# Shaping a minibinder against mevalonyl-coenzyme A hydratase sidHF

A lone tryptophan stood out on this site of mevalonyl-coenzyme A hydratase sidHF, among leucines, lysines and arginines. Facing it was a helical minibinder of 63 residues. Every structure and verdict here came from computation, not measurement.

The target, possibly one domain of the protein: MTLNNFTNPPPSVPNVILSFPRFHVLLVTLNRPKKLNAIPRDLHAKLDALWNWYDAEPTLRCAVLTGRGRAFSAGADLKEWNDMNERNVPSGHDRDRTWEDSGFGGLSNRRGKKPIVAAVNGLCLGGAMEMVLNADMVISAPDAQFGLPEVTRGVVAGAGALPRLTRIAGRQRASEMALLGRMHPARQMLEWGVVNKIVAGKGEHAVVEEALGWAVGVACNSPDSVIVSREGLLGGWEAEDPRASTRRVDRGIFRRMDGGENMREGVLSFVERRKAEWKDSKL

The starting binder: MSEEYREAFERFREIFRRVRNGESDDYDELFDAMDEAIDLDDEDDEEVADAVEDVFRFVPFGE

Predicted structure:
């Protein structure tokens, strides 16, 4: 059983299916399809704990996030949001707020260690769009729709989307989505650089299979090298000076893999003209 | 499909029509009617799914 290989059992997250369809790959499926995978307030901390568990589990190398059914996620739970507005509850008194740290779904403001691929199977709104803008890679179904409608509702996408969308697409395109509150098709998200690839098949099946293929591609590489390379990419993403950022990675996390088992395996497998057999990362 | 389901779905559609047209601002009634239609939909009726999606797309100023 795969559970016998985990350091700790995976956390249980209500209305979220965890599965391990490929070696070294976690698939996280949002499972409230009849409510368009809306994420209630109390689920953010549990999803944050899930991503922390994922980062800590040495046997996992890449994760995929997707939605069951016709939507990826419509974002916040509308009834819950309406109830808070009617009660006039200040945000500072909510005990289940997690978006100050890792954000919506534990992802929209996550830094983390290991990559997450978003497989956007359909409708992707609000907080879900904030999650997608902070995924490492994004695969989309052709009929997926994307948006930040917050301004039309008198609120703000305050869980990390605004600066990230600006970095990805530029200010004018970001303003189009965030200030008009419009829906945008997958083709435009590809053009803007939000989406890496649009699959040919509609619905959840084709997009998840493609994303799993990309995740396997990551998992076939040295997990040490993936983690260190991702740390370097985050330096650029966070607008660090390139020379200083390169030095930081070289003198920091890279030293923890330098001369290690996976670095030696990479050289040996190349010389022997065989497939490398990577050990689980100790980073 | 059950008669109970059809009545719940028709109630949901009428409540949403009134909200969409500005004839009602009772969002609690709308979301309760939506949840009832969802709960009674044993056959994953595409019309219910479309209507639920329309509610999420509507947001106060969709019309």
């Amino acid at each position: 059983m795969t559970l016998n290989n985990f350091t700790n059992p995976p956390p249980s997250v209500p209305n979220v299916i965890l599965s391990f369809p490929r070696f070294h790959v976690l698939l996280v499926t949002l499972n409230r399809p009849k409510k368009l995978n809306a994420i209630p307030r109390d689920l953010h901390a549990k999803l944050d704990a899930l991503w922390n568990w994922y980062d800590a589990e040495p046997t996992l190398r890449c994760a995929v996030l997707t939605g069951r059914g016709r939507a990826f996620s419509a974002g916040a739970d509308l009834k819950e949001w309406n109830d808070m507005n009617e009660r006039n509850v200040p945000s500072g008194h909510d005990r289940d707020r997690t978006w100050e740290d890792s954000g919506f779904g534990g992802l929209s403001n996550r830094r983390g260690k290991k990559p997450i691929v978003a497989a956007v199977n359909g409708l992707c709104l609000g907080g879900a769009m904030e999650m997608v803008l902070n995924a490492d890679m994004v695969i989309s179904a052709p009929d997926a729709q994307f948006g930040l409608p917050e301004v039309t509702r008198g609120v703000v996408a305050g869980a990390g989307a605004l600066p990230r969308l600006t970095r990805i697409a530029g200010r004018q395109r970001a303003s189009e989505m965030a200030l008009l509150g419009r829906m945008h098709p997958a083709r435009q998200m590809l053009e803007w650089g939000v989406v890496n690839k649009i699959v040919a098949g509609k619905g959840e099946h084709a997009v998840v299979e493609e994303a799993l293929g990309w995740a396997v591609g990551v998992a076939c590489n040295s997990p040490d090298s993936v983690i260190v390379s991702r740390e370097g990419l985050l330096g650029g993403w966070e607008a660090e000076d390139p020379r200083a950022s390169t030095r930081r990675v070289d003198r920091g996390i890279f030293r923890r893999m330098d001369g290690g088992e996976n670095m030696r395996e990479g050289v040996l497998s190349f010389v022997e003209r065989r497939k490398a057999e990577w050990k689980d990362s100790k980073l | 499909m059950s008669e109970e389901y059809r009545e719940a779905f028709e109630r949901f559609r009428e409540i949403f029509r009134r909200v969409r047209n500005g004839e009602s601002d009772d969002y609690d009634e709308l979301f309760d009617a939506m949840d009832e239609a969802i709960d009674l939909d044993d056959e994953d009726d595409e019309e219910v799914a479309d209507a639920v999606e329309d509610v999420f797309r509507f947001v106060p100023f969709g019309e």

At the outset, the binder's second helix lay against the target's Lys35, Leu78, Lys79 and Asn82, while its third ran from the target's Arg70 past Leu36 to Thr152.

## 1. F56W and P60L

F56W with P60L drew a predicted call of much better. In the binder's third helix, Trp56 kept phenylalanine's contacts with the target's Lys35, Leu36, Ala38, Ala74 and Leu78, while the backbone hydrogen bond to target Arg153 passed to binder Val59. Proline had only grazed the target's Thr152; Leu60 made a backbone hydrogen bond there and reached Pro149. Fuller nonpolar contact probably helped, and both replacements were carried forward.

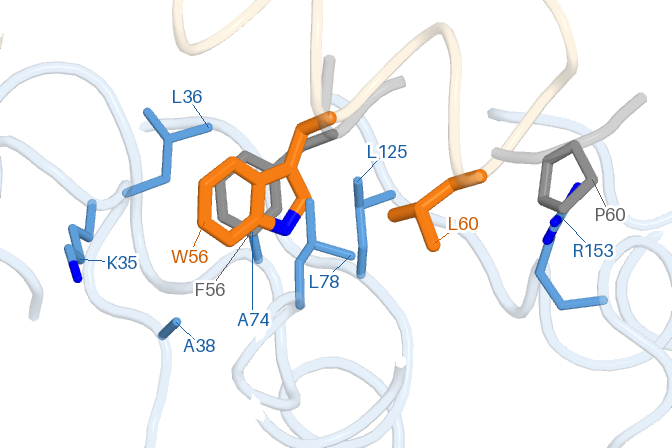
F56W and P60L near the target's Leu36, Leu78 and Arg153, with old side chains gray, new ones orange and target residues blue. Each close-up shows one of several predicted models, with close polar atoms joined by dashes; a bond that most other predictions lack is treated as absent in the text.

## 2. Y27L, E43Y and W56A

The complex bearing Y27L, E43Y and W56A was predicted to be far looser than with the running best. No reliable placement emerged. Binder Tyr27 and Glu43 had made little or no contact, so I suspected the hollow left by removing Trp56's rings.

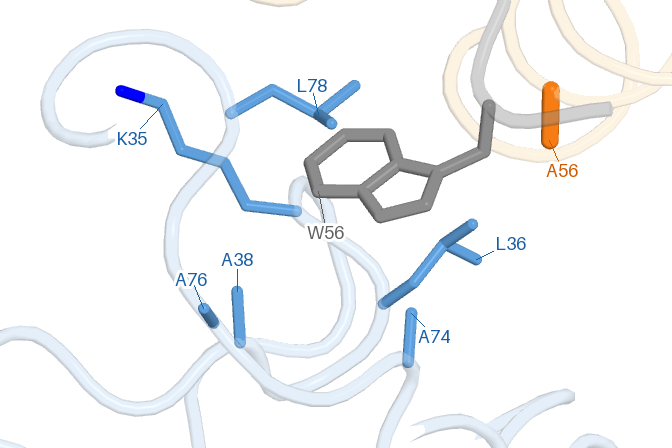
W56A, laid onto the earlier pose, near the target's Leu36, Ala74 and Leu78.

## 3. V19I, F31I and A51V

The expected effect of V19I, F31I and A51V on affinity was beneficial. Ile31, in the binder's second helix, met the target's Leu78, Lys79 and Asn82 just as phenylalanine had; the other positions stayed off the interface. Binder Met34 now reached target Leu78, binder Leu60 reached target Trp81, and binder Asp41 formed a salt bridge with target Lys34. The helices may have settled more snugly, and this candidate became the running best.

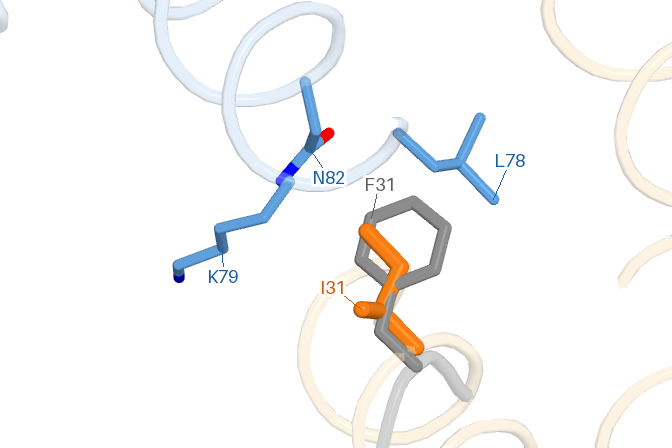
F31I beside the target's Leu78, Lys79 and Asn82.

## 4. E53F, L60V and F61H

If I had to sum up the prediction for E53F, L60V and F61H, it'd be much worse. Binder Phe53 traded a salt bridge with target Arg70 for contact with Leu123, and the shorter Val60 lost target Arg153. Binder Phe61 had spread across the target's Leu125, Pro149, Gly181, Arg182 and Met183. The more polar histidine hydrogen-bonded to Gly181's backbone but let go of Leu125 and Arg182.

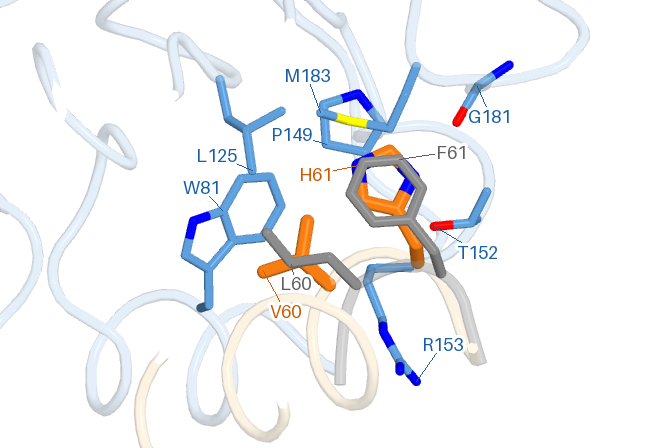
F61H and L60V near the target's Trp81, Pro149, Gly181 and Met183.

## 5. R13Q, W56F and L60P

For R13Q, W56F and L60P, the computed call was far worse. Binder position 13 made no steady contact, and Phe56 kept tryptophan's partners. Pro60, however, lost the target's Trp81 and Pro149, while binder Phe61 slipped off target Arg182 and Met183. This supported the Trp56 and Leu60 pair without separating their contributions.

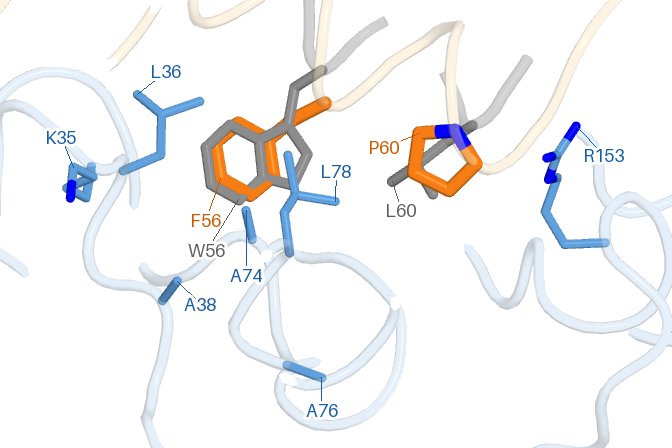
W56F and L60P near the target's Leu36, Leu78 and Arg153.

## 6. I38L, A49V and F61K

With I38L, A49V and F61K, the modelled complex was likely looser than with the running best. Binder Leu38 stayed against the target's Lys34 and Lys35, and Val49 leaned on its Lys34 and Arg70. Lys61 merely brushed target Thr152 and Met183, suggesting that a charged chain was a poor substitute for the ring on this largely nonpolar patch.

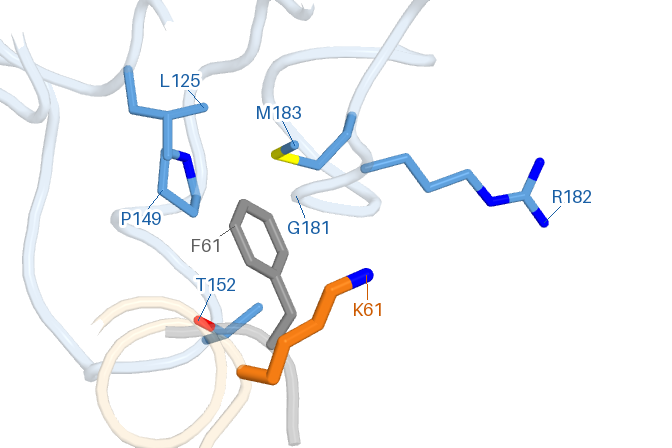
F61K near the target's Leu125, Pro149 and Met183.

## 7. D35L and L60H

The predicted effect of D35L and L60H on affinity was strongly detrimental. Leu35, in the binder's second helix, touched the target's Lys35 and Lys79 but could not keep aspartate's salt bridge to the former. Binder His60 lost target Trp81 and Arg153. Either sacrifice could have mattered.

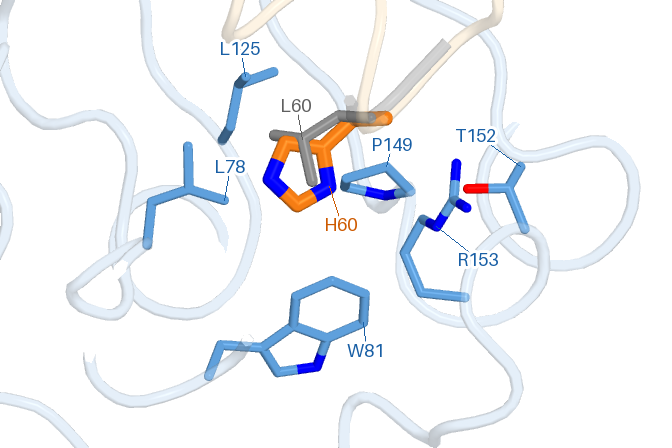
L60H near the target's Trp81, Pro149 and Arg153.

## 8. A49G and L60V

In a word, the forecast for A49G with L60V was worse. Binder position 49 skimmed target Arg70 before and after, though glycine can destabilize a helix. Val60 again fell short of target Arg153. This milder setback hinted that E53F or F61H had added to candidate 4's loss.

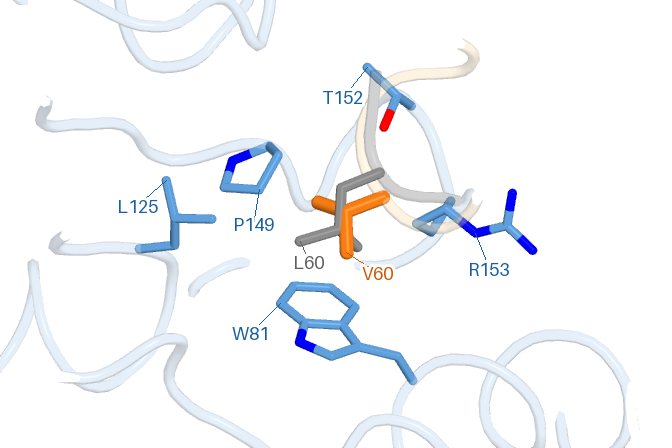
L60V near the target's Trp81, Pro149 and Arg153.

## 9. D28E, I38Q and A49Y

D28E, I38Q and A49Y received a predicted call of much worse. Lengthening binder Asp28 cost its salt bridge with target Lys79 and its hydrogen bond to Asn82, while leaving the charge near acidic Glu86. Binder Gln38 added hydrogen bonds to the target's Lys34 and Lys35, and Tyr49 rested on its Lys34 and Arg70, apparently without compensating.

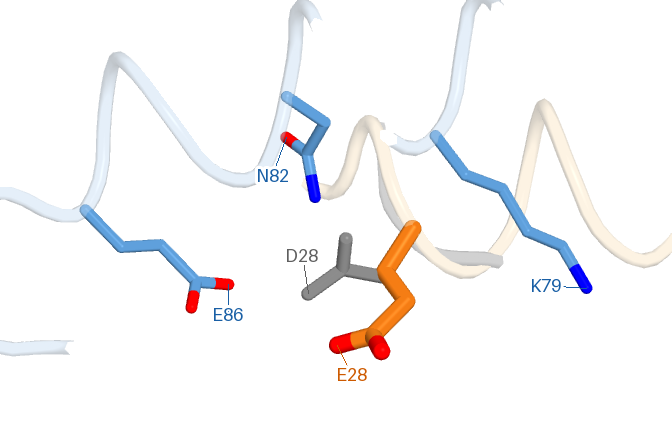
D28E beside the target's Lys79, Asn82 and Glu86.

## 10. R6L, D25N and V48L

The complex carrying R6L, D25N and V48L was predicted to be tighter than with the running best. Binder positions 6 and 48 had no steady target contact, and Asn25, in a loop, only grazed target Glu86. Removing a negative charge there may have eased repulsion, but the contacts offered no clear explanation. All were carried forward.

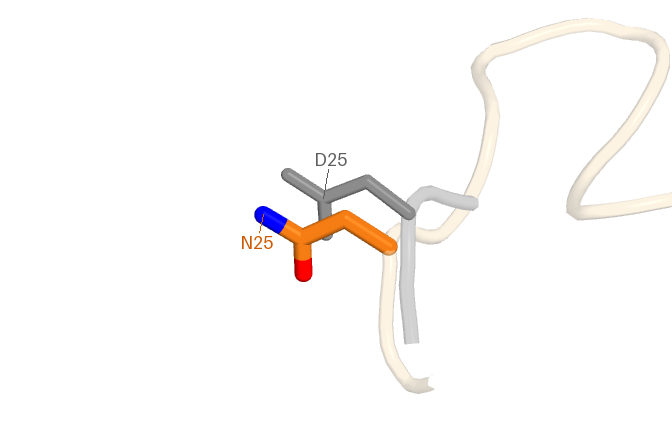
D25N, with no target residue close enough to be drawn.

## 11. D50R, V52Y and L60Y

The expected effect of D50R, V52Y and L60Y on affinity was heavily detrimental. Reversing the charge at binder position 50 removed a salt bridge with target Arg70. Binder Tyr52 gained the target's Lys35 and Leu36, while Tyr60 gave up its Trp81 and Arg153 for Leu125. Binder Trp56 also lost target Ala38, so the added bulk may have unseated the third helix.

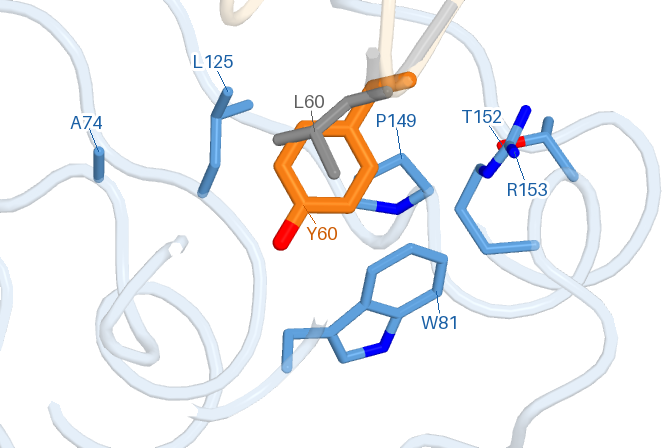
L60Y near the target's Trp81, Leu125 and Pro149.

## 12. D35S, V55A and R57W

I'd sum up the prediction for D35S, V55A and R57W as far worse. Binder Ser35 gave up the salt bridge to target Lys35, Ala55 lost a faint touch on target Leu78, and Trp57 met only target Met183, as arginine had. Together with candidate 7, this suggested that the charge at binder position 35 mattered.

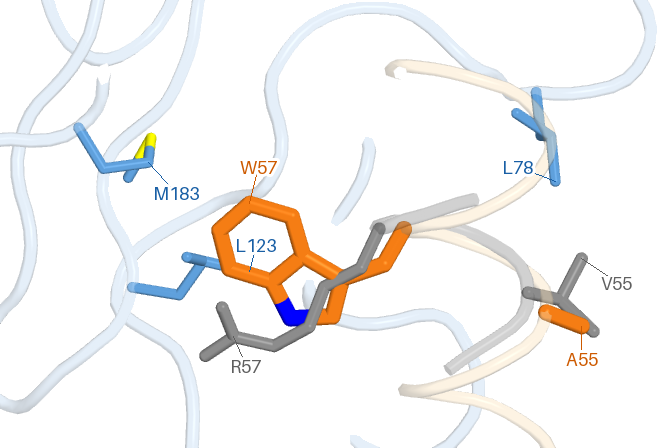
R57W and V55A near the target's Leu78, Leu123 and Met183.

## 13. I31Y and W56Q

On I31Y with W56Q, the computed call was worse. Binder Tyr31 kept isoleucine's partners, but binder Met34 lost target Leu78. Gln56 held the target's Leu36, Ala74 and Leu78 while losing Lys35 and Ala38, probably filling that pocket less well than tryptophan.

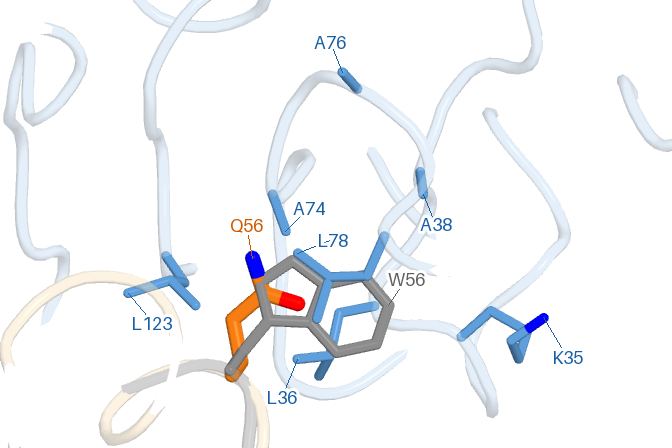
W56Q near the target's Lys35, Leu36, Ala38 and Leu78.

## 14. M34V, A49L and L60I

The complex with M34V, A49L and L60I was expected to be looser than with the running best. Binder Val34 no longer reached target Leu78, though Leu49 gained the target's Lys34 and Arg70. Ile60 swapped packing against target Arg153 for a backbone hydrogen bond. Binder Asp28 also lost its bonds to target Lys79 and Asn82, leaving several possible causes.

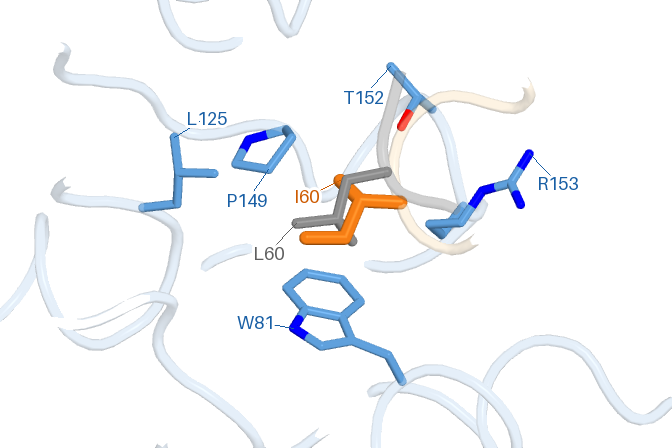
L60I near the target's Trp81, Thr152 and Arg153.

## 15. I38K, E46D and E53Q

The predicted effect of I38K, E46D and E53Q on affinity was severely detrimental. The binder found no dependable position, so only the old contacts offered clues. Lysine replaced an isoleucine that had lain against the target's Lys34 and Lys35, inviting repulsion. The other replacements shortened or neutralized binder glutamates that had paired with target Arg70.

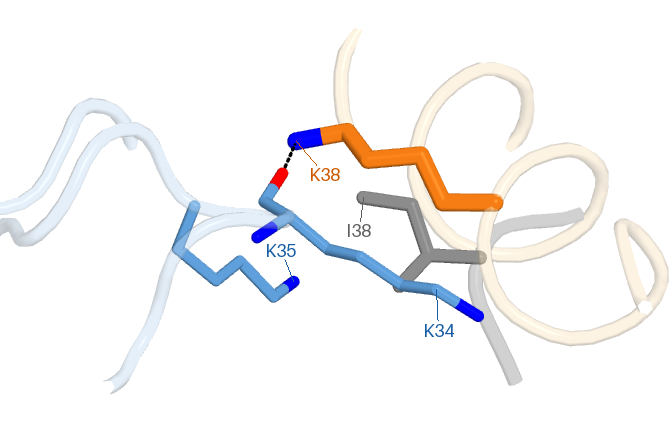
I38K beside the target's Lys34 and Lys35.

## What the predictions favored

Candidate 10 was the best overall, with a confidently modelled interface and a far better prediction than the start. It carried R6L, V19I, D25N, F31I, V48L, A51V, F56W and P60L.

Its sequence: MSEEYLEAFERFREIFRRIRNGESNDYDELIDAMDEAIDLDDEDDEELADVVEDVWRFVLFGE

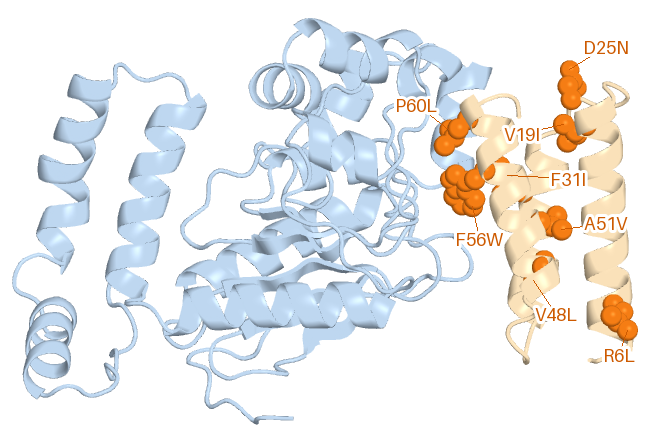
The final complex, target pale blue and binder pale orange, with side chains that differ from the start as orange spheres.

Although replacements always came in groups, the predictions favored a nonpolar core. The binder's Trp56 sat against target Leu36, Ala74 and Leu78, its Leu60 against target Trp81, Pro149 and Arg153, and its Phe61 across target Leu125 and Met183. Binder Ile31, Met34 and Ile38 extended that surface along the second helix.

Around this core, they favored acids facing the target's positive charges: binder Asp28 for Lys79, Asp35 for Lys35, Asp41 and Asp44 for Lys34, and Glu46, Asp50 and Glu53 for Arg70. The changes they argued against were shrinking binder Trp56, exchanging Leu60 for a ring or a beta-branched side chain, making position 61 polar, disturbing the salt bridges, and bringing positive charge up to the target's lysines and Arg70.